Scientist: The target is a bacterial HicA family toxin, from a toxin-antitoxin system.

Its sequence is: MKSYISREIIKILKDNGWEETGESRGSHHYFVNPDKPESGKVTVPHPRKDIPIATVKAIFKQAGIQF

The starting antibody Fv, numbered sequentially along each chain, is: VH: EVQLVQSGAEVKKPGESLKISCKGSGYTLTVKNIGWVRQMPGKGLEWMGMIRLNNGEKRYSPSFQGQVTISADKSITTAYLQWSSLKASDTAMYYCARRPHFFSKPDNSPWGQGTLVTVSS VL: DIVMTQTPLSSPVTLGQPASISCRSSQSLLFLNYVDVLSWLQQRPGQPPRLLIYKASNRASGVPDRFSGSGAGTDFTLKISRVEAEDVGVYYCMQSYQGLRTFGGGTKVEIK

The predicted pose of the binder on its target:
Amino acid sequence: MKSYISREIIKILKDNGWEETGESRGSHHYFVNPDKPESGKVTVPHPRKDIPIATVKAIFKQAGIQF
Amino acid sequence: EVQLVQSGAEVKKPGESLKISCKGSGYTLTVKNIGWVRQMPGKGLEWMGMIRLNNGEKRYSPSFQGQVTISADKSITTAYLQWSSLKASDTAMYYCARRPHFFSKPDNSPWGQGTLVTVSS
Amino acid sequence: DIVMTQTPLSSPVTLGQPASISCRSSQSLLFLNYVDVLSWLQQRPGQPPRLLIYKASNRASGVPDRFSGSGAGTDFTLKISRVEAEDVGVYYCMQSYQGLRTFGGGTKVEIK
Repeated sequence: MKSYISREIIKILKDNGWEETGESRGSHHYFVNPDKPESGKVTVPHPRKDIPIATVKAIFKQAGIQF
Repeated sequence: EVQLVQSGAEVKKPGESLKISCKGSGYTLTVKNIGWVRQMPGKGLEWMGMIRLNNGEKRYSPSFQGQVTISADKSITTAYLQWSSLKASDTAMYYCARRPHFFSKPDNSPWGQGTLVTVSS
Repeated sequence: DIVMTQTPLSSPVTLGQPASISCRSSQSLLFLNYVDVLSWLQQRPGQPPRLLIYKASNRASGVPDRFSGSGAGTDFTLKISRVEAEDVGVYYCMQSYQGLRTFGGGTKVEIK
């Protein structure tokens, strides 16, 4: 079962126009896309060595990124 | 330092095709999207559209949809603006530009030097 | 579509005096209660535009502190506290809210 490092997820988000807001809550970092206001906020646990594929899919589904 | 370098000025006749380029230099990893802006002589700025280099996603302003083609070659960090059949009304300065980042620490949000396109018979 | 209305069209100013430029958007630019996605650009004669202000009020790197941005929602202002000769040019507001950019019509600042 493939898993992802949080840094990789953040890079993909940034490559697709998502920007970190600077807010955080514990290990949870918030991202928004000024070009996609309807997509709201996306939360990524960071730093994290091993993020389950189900969580990765949920993040990218909300971000409108086909992965 | 990231710079956007555009292809040189063009003098064309109506009905001819044209493809102009905008190449990112310095840091290829920092050039994420490229937008195109038209400035007709003595007029203001008009956003034409953009392309995201990493995935080829593009968007056109409604008034430019179907009028131009925006494309990219990610391997050389280059965006293109292309006309299949130029009109005299396409005479303008064309700029490429990056979008400013609003939450991340912004770079200078560079603009290319411009490409003057002159279309006359 | 978000329409950006910019006034005045021309602002002749005595050297050393202030200038004020207004930009109004047809819709609020406040993104998700975080930030107004409004920028100000300067275009000096014969040059490409450059970024002056982002997030309505933040100066870009290398921009002198005589430039200030203010406003929120639908109404924004760029002020130059003391106009210098190098400030001659056209100023544009630009919104980035809907993934397509739109510009104000421009304001020409010139020394009278």

Colleague: All structures and effects on binding here are computed, and none has been tested experimentally.

Scientist: What happens with heavy Lys32His in CDR-H1 and light Gln98Lys in CDR-L3?

Colleague: The pair is predicted to be harmless, and the starting design remains the baseline. Heavy 32 loses its salt bridge to target Asp15, while light Lys98 gains a backbone hydrogen bond to target Pro34 and rests against Pro37. These effects may cancel. Only candidates that improve on the baseline are carried forward.

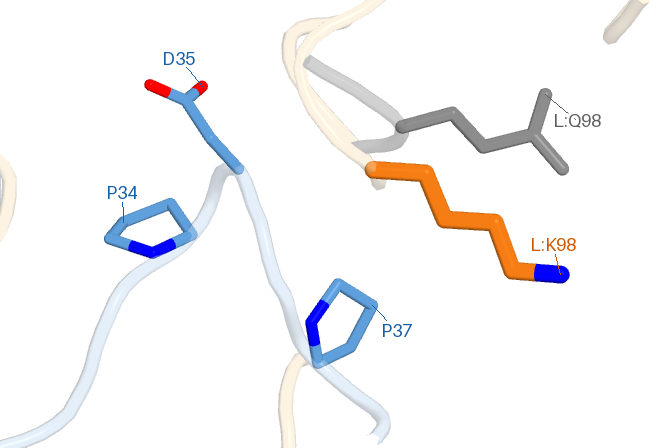
Light Gln98Lys beside target Pro34, Asp35 and Pro37, with the old side chain gray, the new one orange and target residues blue. Only one of the repeated predictions is pictured each time, with dashes for its possible hydrogen bonds; the discussion ignores those that don't recur across predictions.

Scientist: What about light Ser96Asn, also in CDR-L3?

Colleague: Predicted binding is essentially unchanged. Either small polar residue only grazes target Pro34, so there seems to be little at stake.

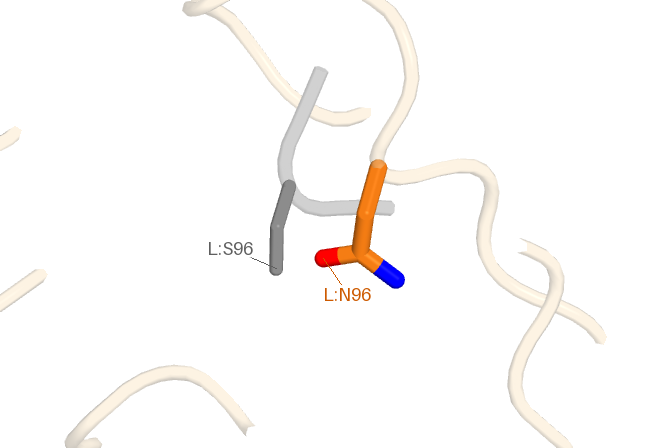
Light Ser96Asn, with no target residue near enough to be drawn.

Scientist: And heavy Pro100Asp in CDR-H3 with light Tyr34Trp in CDR-L1?

Colleague: That candidate is inferior by the score. Light Tyr34 lies against target Thr21, Glu23, Val32 and Lys41, hydrogen bonding to Glu23 and Lys41, whereas heavy Pro100 has no consistent contact. The altered complex cannot be modeled reliably, so the cause is unclear. Tryptophan may fit poorly, or the proline may support its loop's shape.

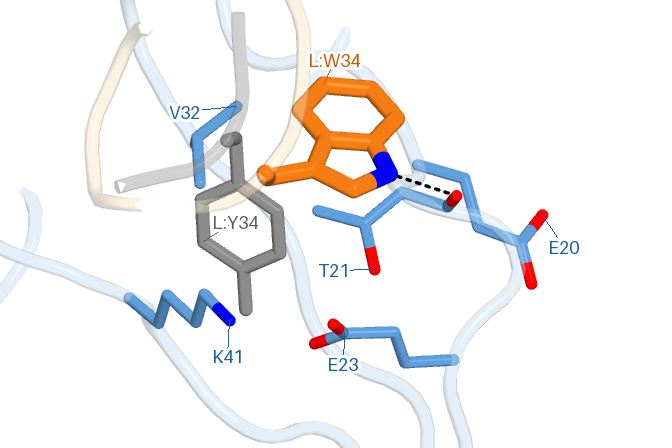
Light Tyr34Trp with target Glu20, Thr21, Glu23, Val32 and Lys41.

Scientist: How does light Phe31Glu in CDR-L1 fare?

Colleague: It is predicted to weaken binding. The phenylalanine covers target Val32, Asn33, Pro34 and Pro37. No dependable arrangement emerges for glutamate, but a charge is plausibly costly to bury against this mostly nonpolar patch.

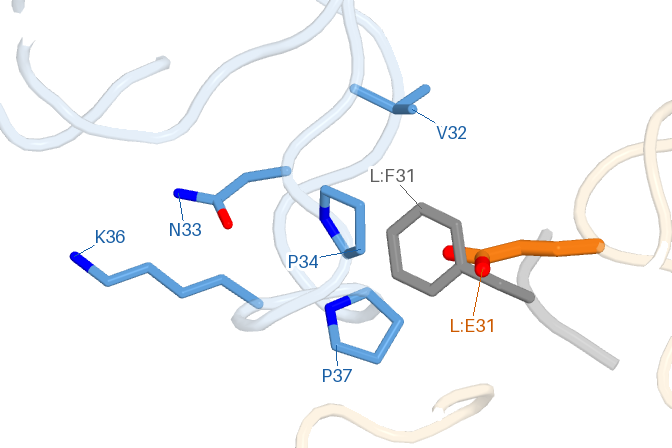
Light Phe31Glu near target Val32, Asn33, Pro34, Lys36 and Pro37.

Scientist: What does light Gln98Gly do?

Colleague: It gives a large predicted gain and enters the baseline. Glutamine only brushes target Pro34 and Asp35. Now the backbones of light Gly98 and Gly99 hydrogen bond to those of target Pro34 and Asp35, respectively, although heavy Phe102 loses contact with that proline. Lysine at light 98 makes the first bond too, so the advantage may lie in flexible glycine letting the loop form both.

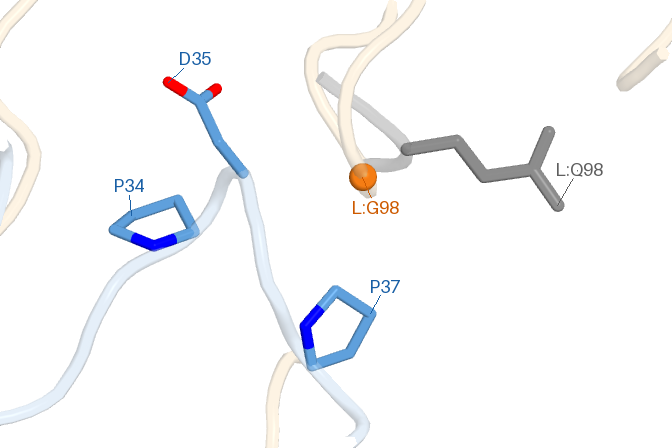
Light Gln98Gly alongside target Pro34, Asp35 and Pro37.

Scientist: Suppose heavy Asn54Val in CDR-H2 comes with light Gly99Ala in CDR-L3.

Colleague: Together they are predicted to strengthen binding, and both are kept. Heavy 54 still sits against target Asp15, light 99 retains its backbone bond to target Asp35, and heavy Phe102 regains target Pro34. Alanine might steady the loop, or valine might fit more snugly, but their contributions cannot be separated.

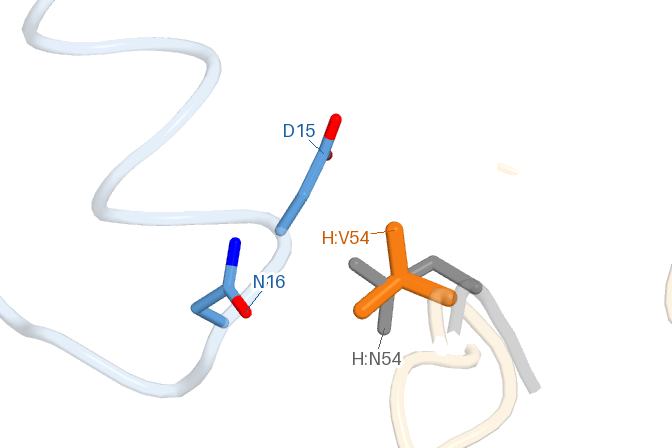
Heavy Asn54Val next to target Asp15 and Asn16.

Scientist: What comes of heavy Glu57Asp in CDR-H2 plus light Tyr34Leu?

Colleague: The candidate is about level by the score, so neither is adopted. The shorter acid loses a salt bridge to target Lys36. Leucine keeps only target Lys41 among the tyrosine's partners, and heavy Arg52 loses a hydrogen bond to the backbone of target Asn16. The contacts do not explain why these losses are tolerated.

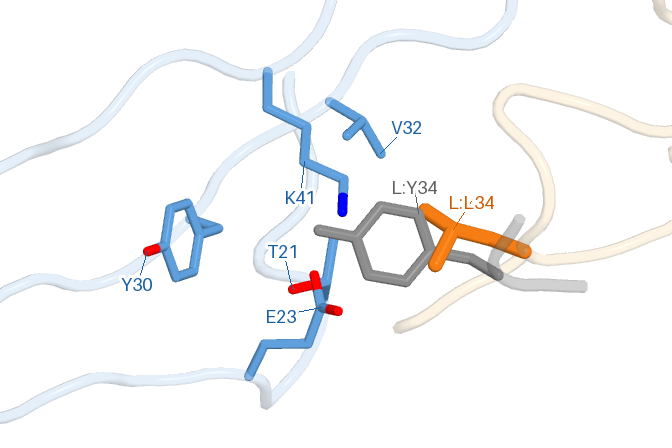
Light Tyr34Leu among target Thr21, Glu23, Tyr30, Val32 and Lys41.

Scientist: How about heavy Val54Tyr with heavy Phe102His in CDR-H3?

Colleague: This is a predicted loss. Tyrosine reaches target Asn16 as well as Asp15, but heavy Arg52 loses its bond to that asparagine. Histidine preserves the backbone hydrogen bond to target Glu19 while giving up Pro34. Reduced nonpolar contact with the proline could be responsible, as could the added bulk at heavy 54.

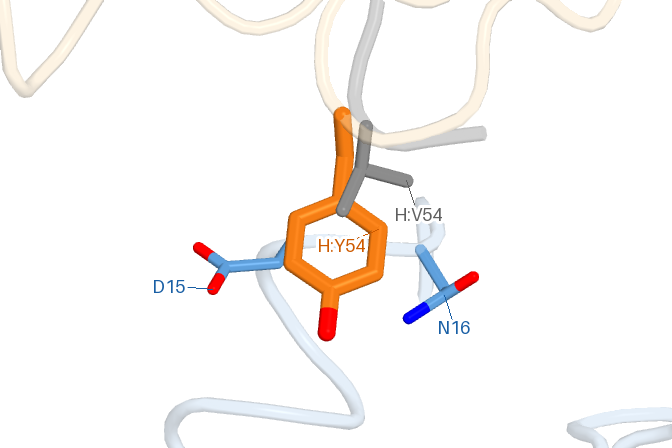
Heavy Val54Tyr beside target Asp15 and Asn16.

Scientist: And heavy Phe102Leu together with light Phe31Leu?

Colleague: The pair is superior by the score and joins the baseline. Heavy Leu102 maintains both the backbone bond to target Glu19 and the contact with Pro34. Light Leu31 releases target Val32 and Asn33 but stays against Pro34 and Pro37, while light Tyr34 gains a hydrogen bond to target Thr21. Smaller hydrophobic side chains may cover the prolines while letting neighbors settle, though neither substitution can be credited alone.

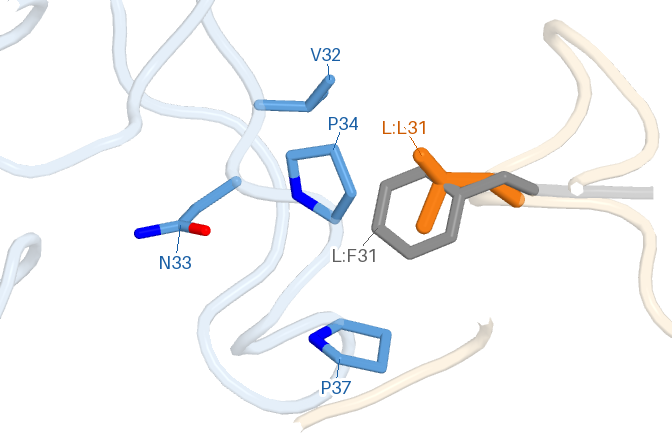
Light Phe31Leu with target Val32, Asn33, Pro34 and Pro37.

Scientist: What is the effect of heavy Val54Ile and, in CDR-L3, light Arg101Trp?

Colleague: They are predicted to be harmless, leaving the baseline as it is. Isoleucine adds target Asn16 to its contact with Asp15. Tryptophan forfeits the arginine's salt bridge to target Asp35, and heavy Arg52 comes close to the similarly charged target Lys36. Extra packing may offset those costs, or that salt bridge may be dispensable.

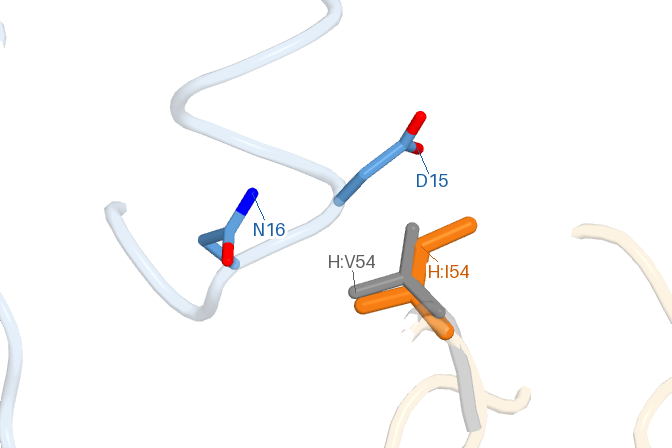
Heavy Val54Ile near target Asp15 and Asn16.

Scientist: Where does heavy Arg52Gln in CDR-H2, paired with light Gly98His, lead?

Colleague: To a large predicted loss. Glutamine still touches target Asn16 but lacks the arginine's hydrogen bond to it and salt bridge to Asp35. Light 98 and 99 both lose their backbone bonds. Heavy Phe103 also stops packing against target Glu19, and light Tyr34 loses its bond to target Thr21. A new bond from heavy Arg59 to the target Asp35 backbone apparently cannot compensate. Either substitution could drive the decline.

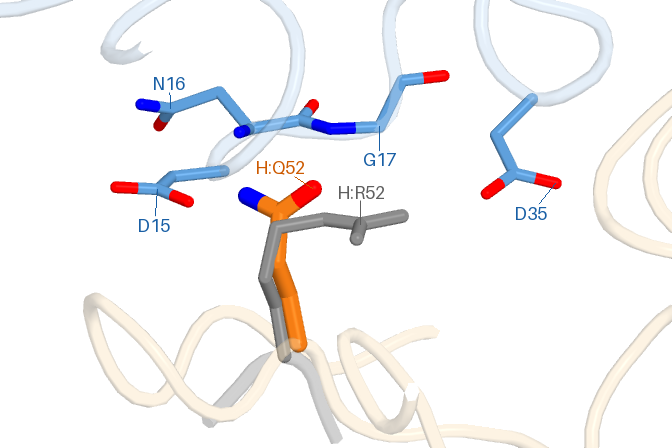
Heavy Arg52Gln with target Asp15, Asn16, Gly17 and Asp35.

Scientist: What about heavy Phe103Tyr alone, in CDR-H3?

Colleague: It is predicted to be harmful. Phenylalanine nestles among target Glu19, Glu20, Thr21 and Val32. Tyrosine retains the backbone bond to target Glu19 but loses the packing against it and Val32, and the bond from light Tyr34 to target Thr21 disappears. The added hydroxyl probably shifts a closely fitted ring.

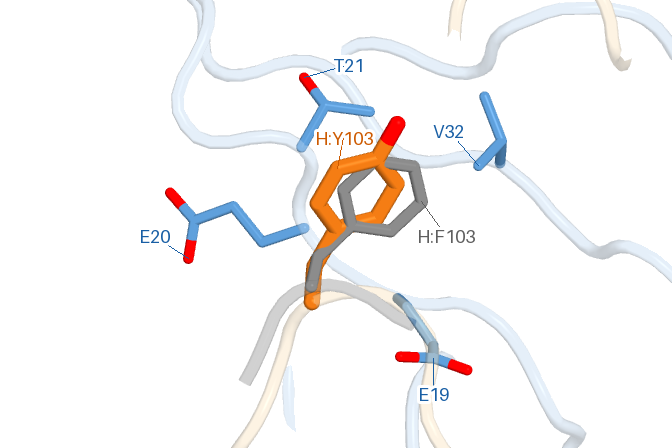
Heavy Phe103Tyr among target Glu19, Glu20, Thr21 and Val32.

Scientist: How does heavy Asn55His in CDR-H2 compare?

Colleague: It roughly ties with the baseline by the score. Histidine hydrogen bonds to target Asn16, which the baseline's asparagine hardly reaches. Such a bond may do little more than replace one with water.

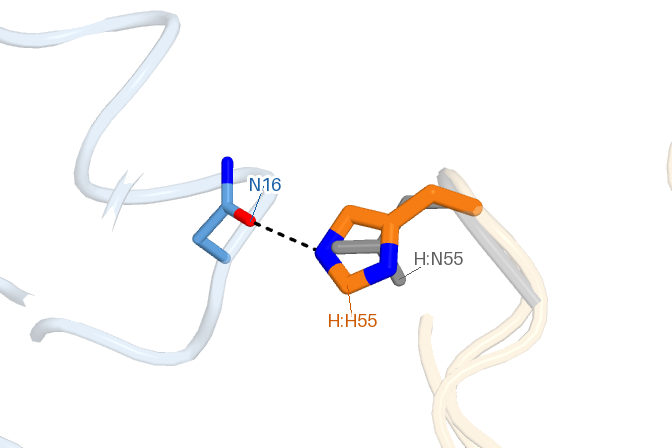
Heavy Asn55His next to target Asn16.

Scientist: And light Tyr34Ser with light Tyr97Phe in CDR-L3?

Colleague: Binding is predicted to weaken. Light 97 leans on target Pro37 with either ring, but serine keeps none of the tyrosine's contacts with target Thr21, Glu23, Val32 and Lys41. That suggests light 34 is responsible, without isolating it. Since leucine is tolerated there in another pairing, sufficient reach may matter more than the hydrogen bonds.

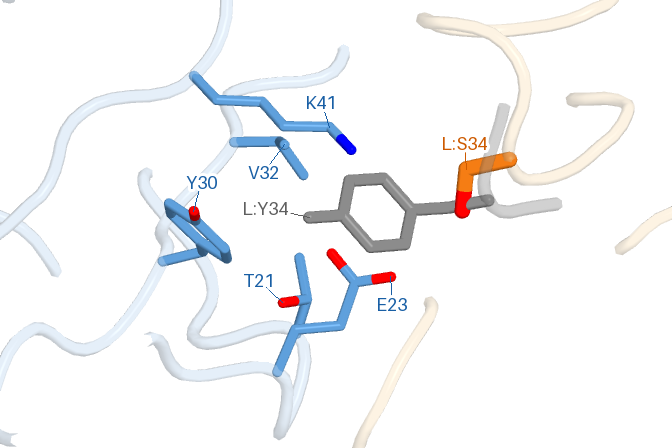
Light Tyr34Ser with target Thr21, Glu23, Tyr30, Val32 and Lys41.

Scientist: What happens when heavy Leu102Tyr accompanies heavy Phe103Asn?

Colleague: The candidate is far inferior by the score. Both backbone bonds to target Glu19 vanish, although heavy Tyr102 lies against target Glu19 and Pro34. Heavy Asn103 leaves the phenylalanine's site for target Lys14. Light Tyr34 loses its bonds to target Thr21 and Glu23, while light Leu31 picks up target Val32. The heavy loop seems displaced, perhaps because its hydrophobic anchor is gone, though both substitutions may contribute.

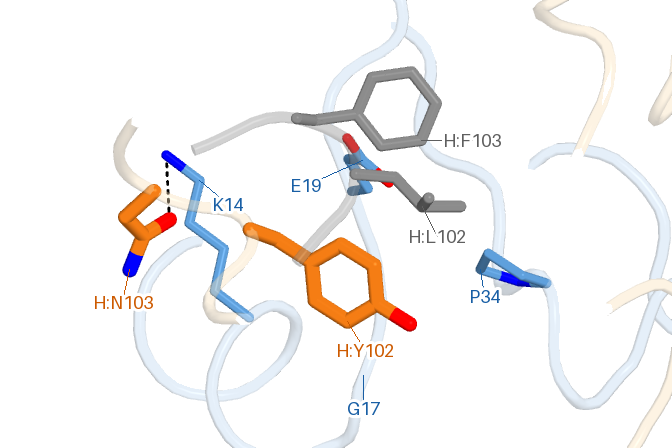
Heavy Phe103Asn and Leu102Tyr near target Lys14, Gly17, Glu19 and Pro34, with the old binder overlaid on the new pose.

Scientist: What does heavy Leu102Lys do by itself?

Colleague: It is predicted to weaken binding greatly. Lysine merely skims target Glu19, losing leucine's backbone bond and its contact with target Pro34. Heavy Phe103 gains that proline but loses target Glu20, heavy Arg99 comes off the proline, and heavy Glu57 loses its salt bridge to target Lys36. Despite the nearby acid, this position appears to suit a nonpolar side chain.

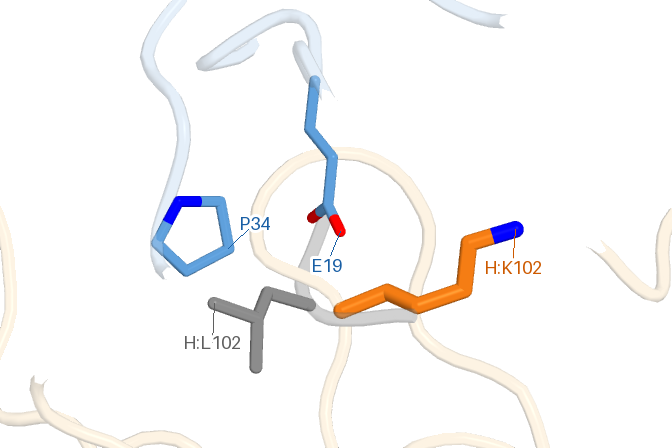
Heavy Leu102Lys beside target Glu19 and Pro34.

Scientist: How does light Leu32Phe in CDR-L1 turn out?

Colleague: As a predicted loss. Leucine touches target Val32, Gly40 and Lys41, whereas phenylalanine trades the latter two for Asn33, Pro34 and Pro37. Light Ala99 gains packing against target Asp35, but light Tyr34 loses target Thr21 and heavy Phe103 loses target Glu20. The larger ring may unsettle its neighbors by occupying a different spot.

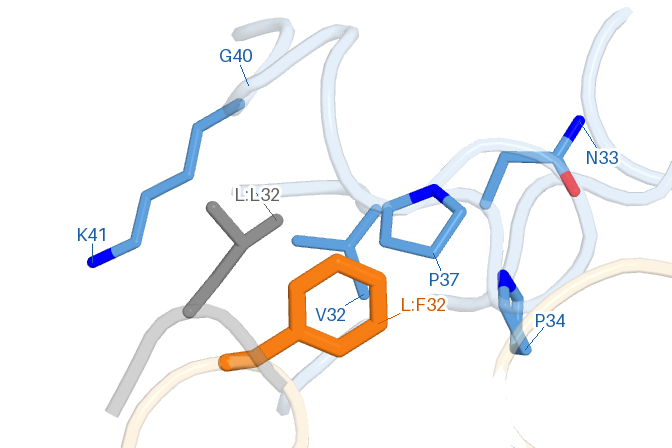
Light Leu32Phe among target Val32, Asn33, Pro34, Pro37, Gly40 and Lys41.

Scientist: What about heavy Met50Lys in CDR-H2 with light Arg101Asp?

Colleague: Little change is predicted, and the baseline stands. Light 101 loses its salt bridge to target Asp35, while heavy 50 goes from touching that acid to forming one. Heavy Lys32 and Arg99 lose packing against target Asp15 and Pro34, respectively. One positive partner may be standing in for another.

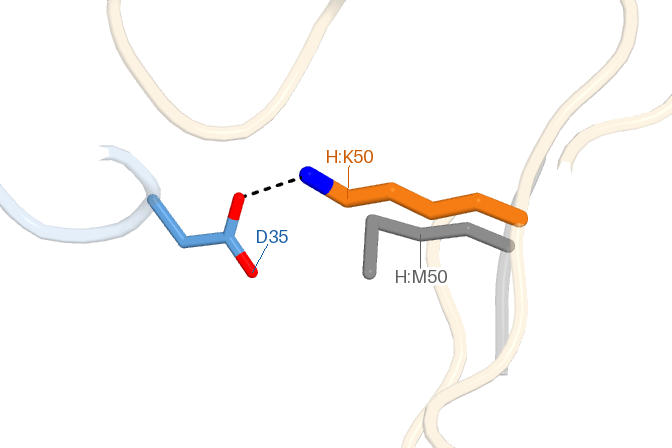
Heavy Met50Lys next to target Asp35.

Scientist: Which design is best overall?

Colleague: The one carrying heavy Asn54Val and Phe102Leu with light Phe31Leu, Gln98Gly and Gly99Ala. It is far superior to the start by the score, and its interface is predicted with moderate confidence.

Its sequence is: VH: EVQLVQSGAEVKKPGESLKISCKGSGYTLTVKNIGWVRQMPGKGLEWMGMIRLVNGEKRYSPSFQGQVTISADKSITTAYLQWSSLKASDTAMYYCARRPHLFSKPDNSPWGQGTLVTVSS VL: DIVMTQTPLSSPVTLGQPASISCRSSQSLLLLNYVDVLSWLQQRPGQPPRLLIYKASNRASGVPDRFSGSGAGTDFTLKISRVEAEDVGVYYCMQSYGALRTFGGGTKVEIK

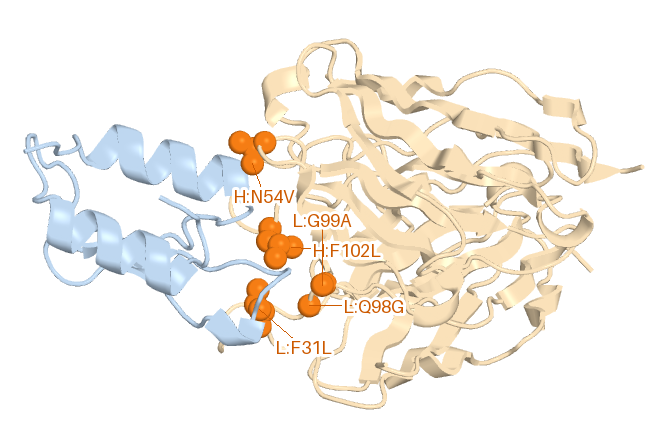
The whole final complex, with the target pale blue, the binder pale orange and side chains that differ from the start as orange spheres.

Scientist: So what does this target want from a binder?

Colleague: The predictions favor backbone hydrogen bonds supported by well-fitted nonpolar side chains. Glycine at light 98 gives the clearest gain, pairing the loop with target Pro34 and Asp35, with glycine or alanine at light 99. Heavy Leu102 and Phe103 bond through the backbone to target Glu19 while covering Pro34 and Val32. Leucines suit light 31 and 32, and light 34 seems to need enough length to reach target Lys41, as tyrosine has.

Positive charge around target Asp35 also appears favored. Heavy Arg52 and Arg99 supply it, while light Arg101 looks replaceable in the pairings tried.

The predictions argue against glutamate at light 31, lysine at heavy 102, tyrosine at heavy 103 and phenylalanine at light 32. Paired substitutions add caution about removing heavy Arg52, replacing light Gly98, or putting small polar residues at heavy 103 or light 34. An extra hydrogen bond or a nearby opposite charge does not by itself bring a predicted gain.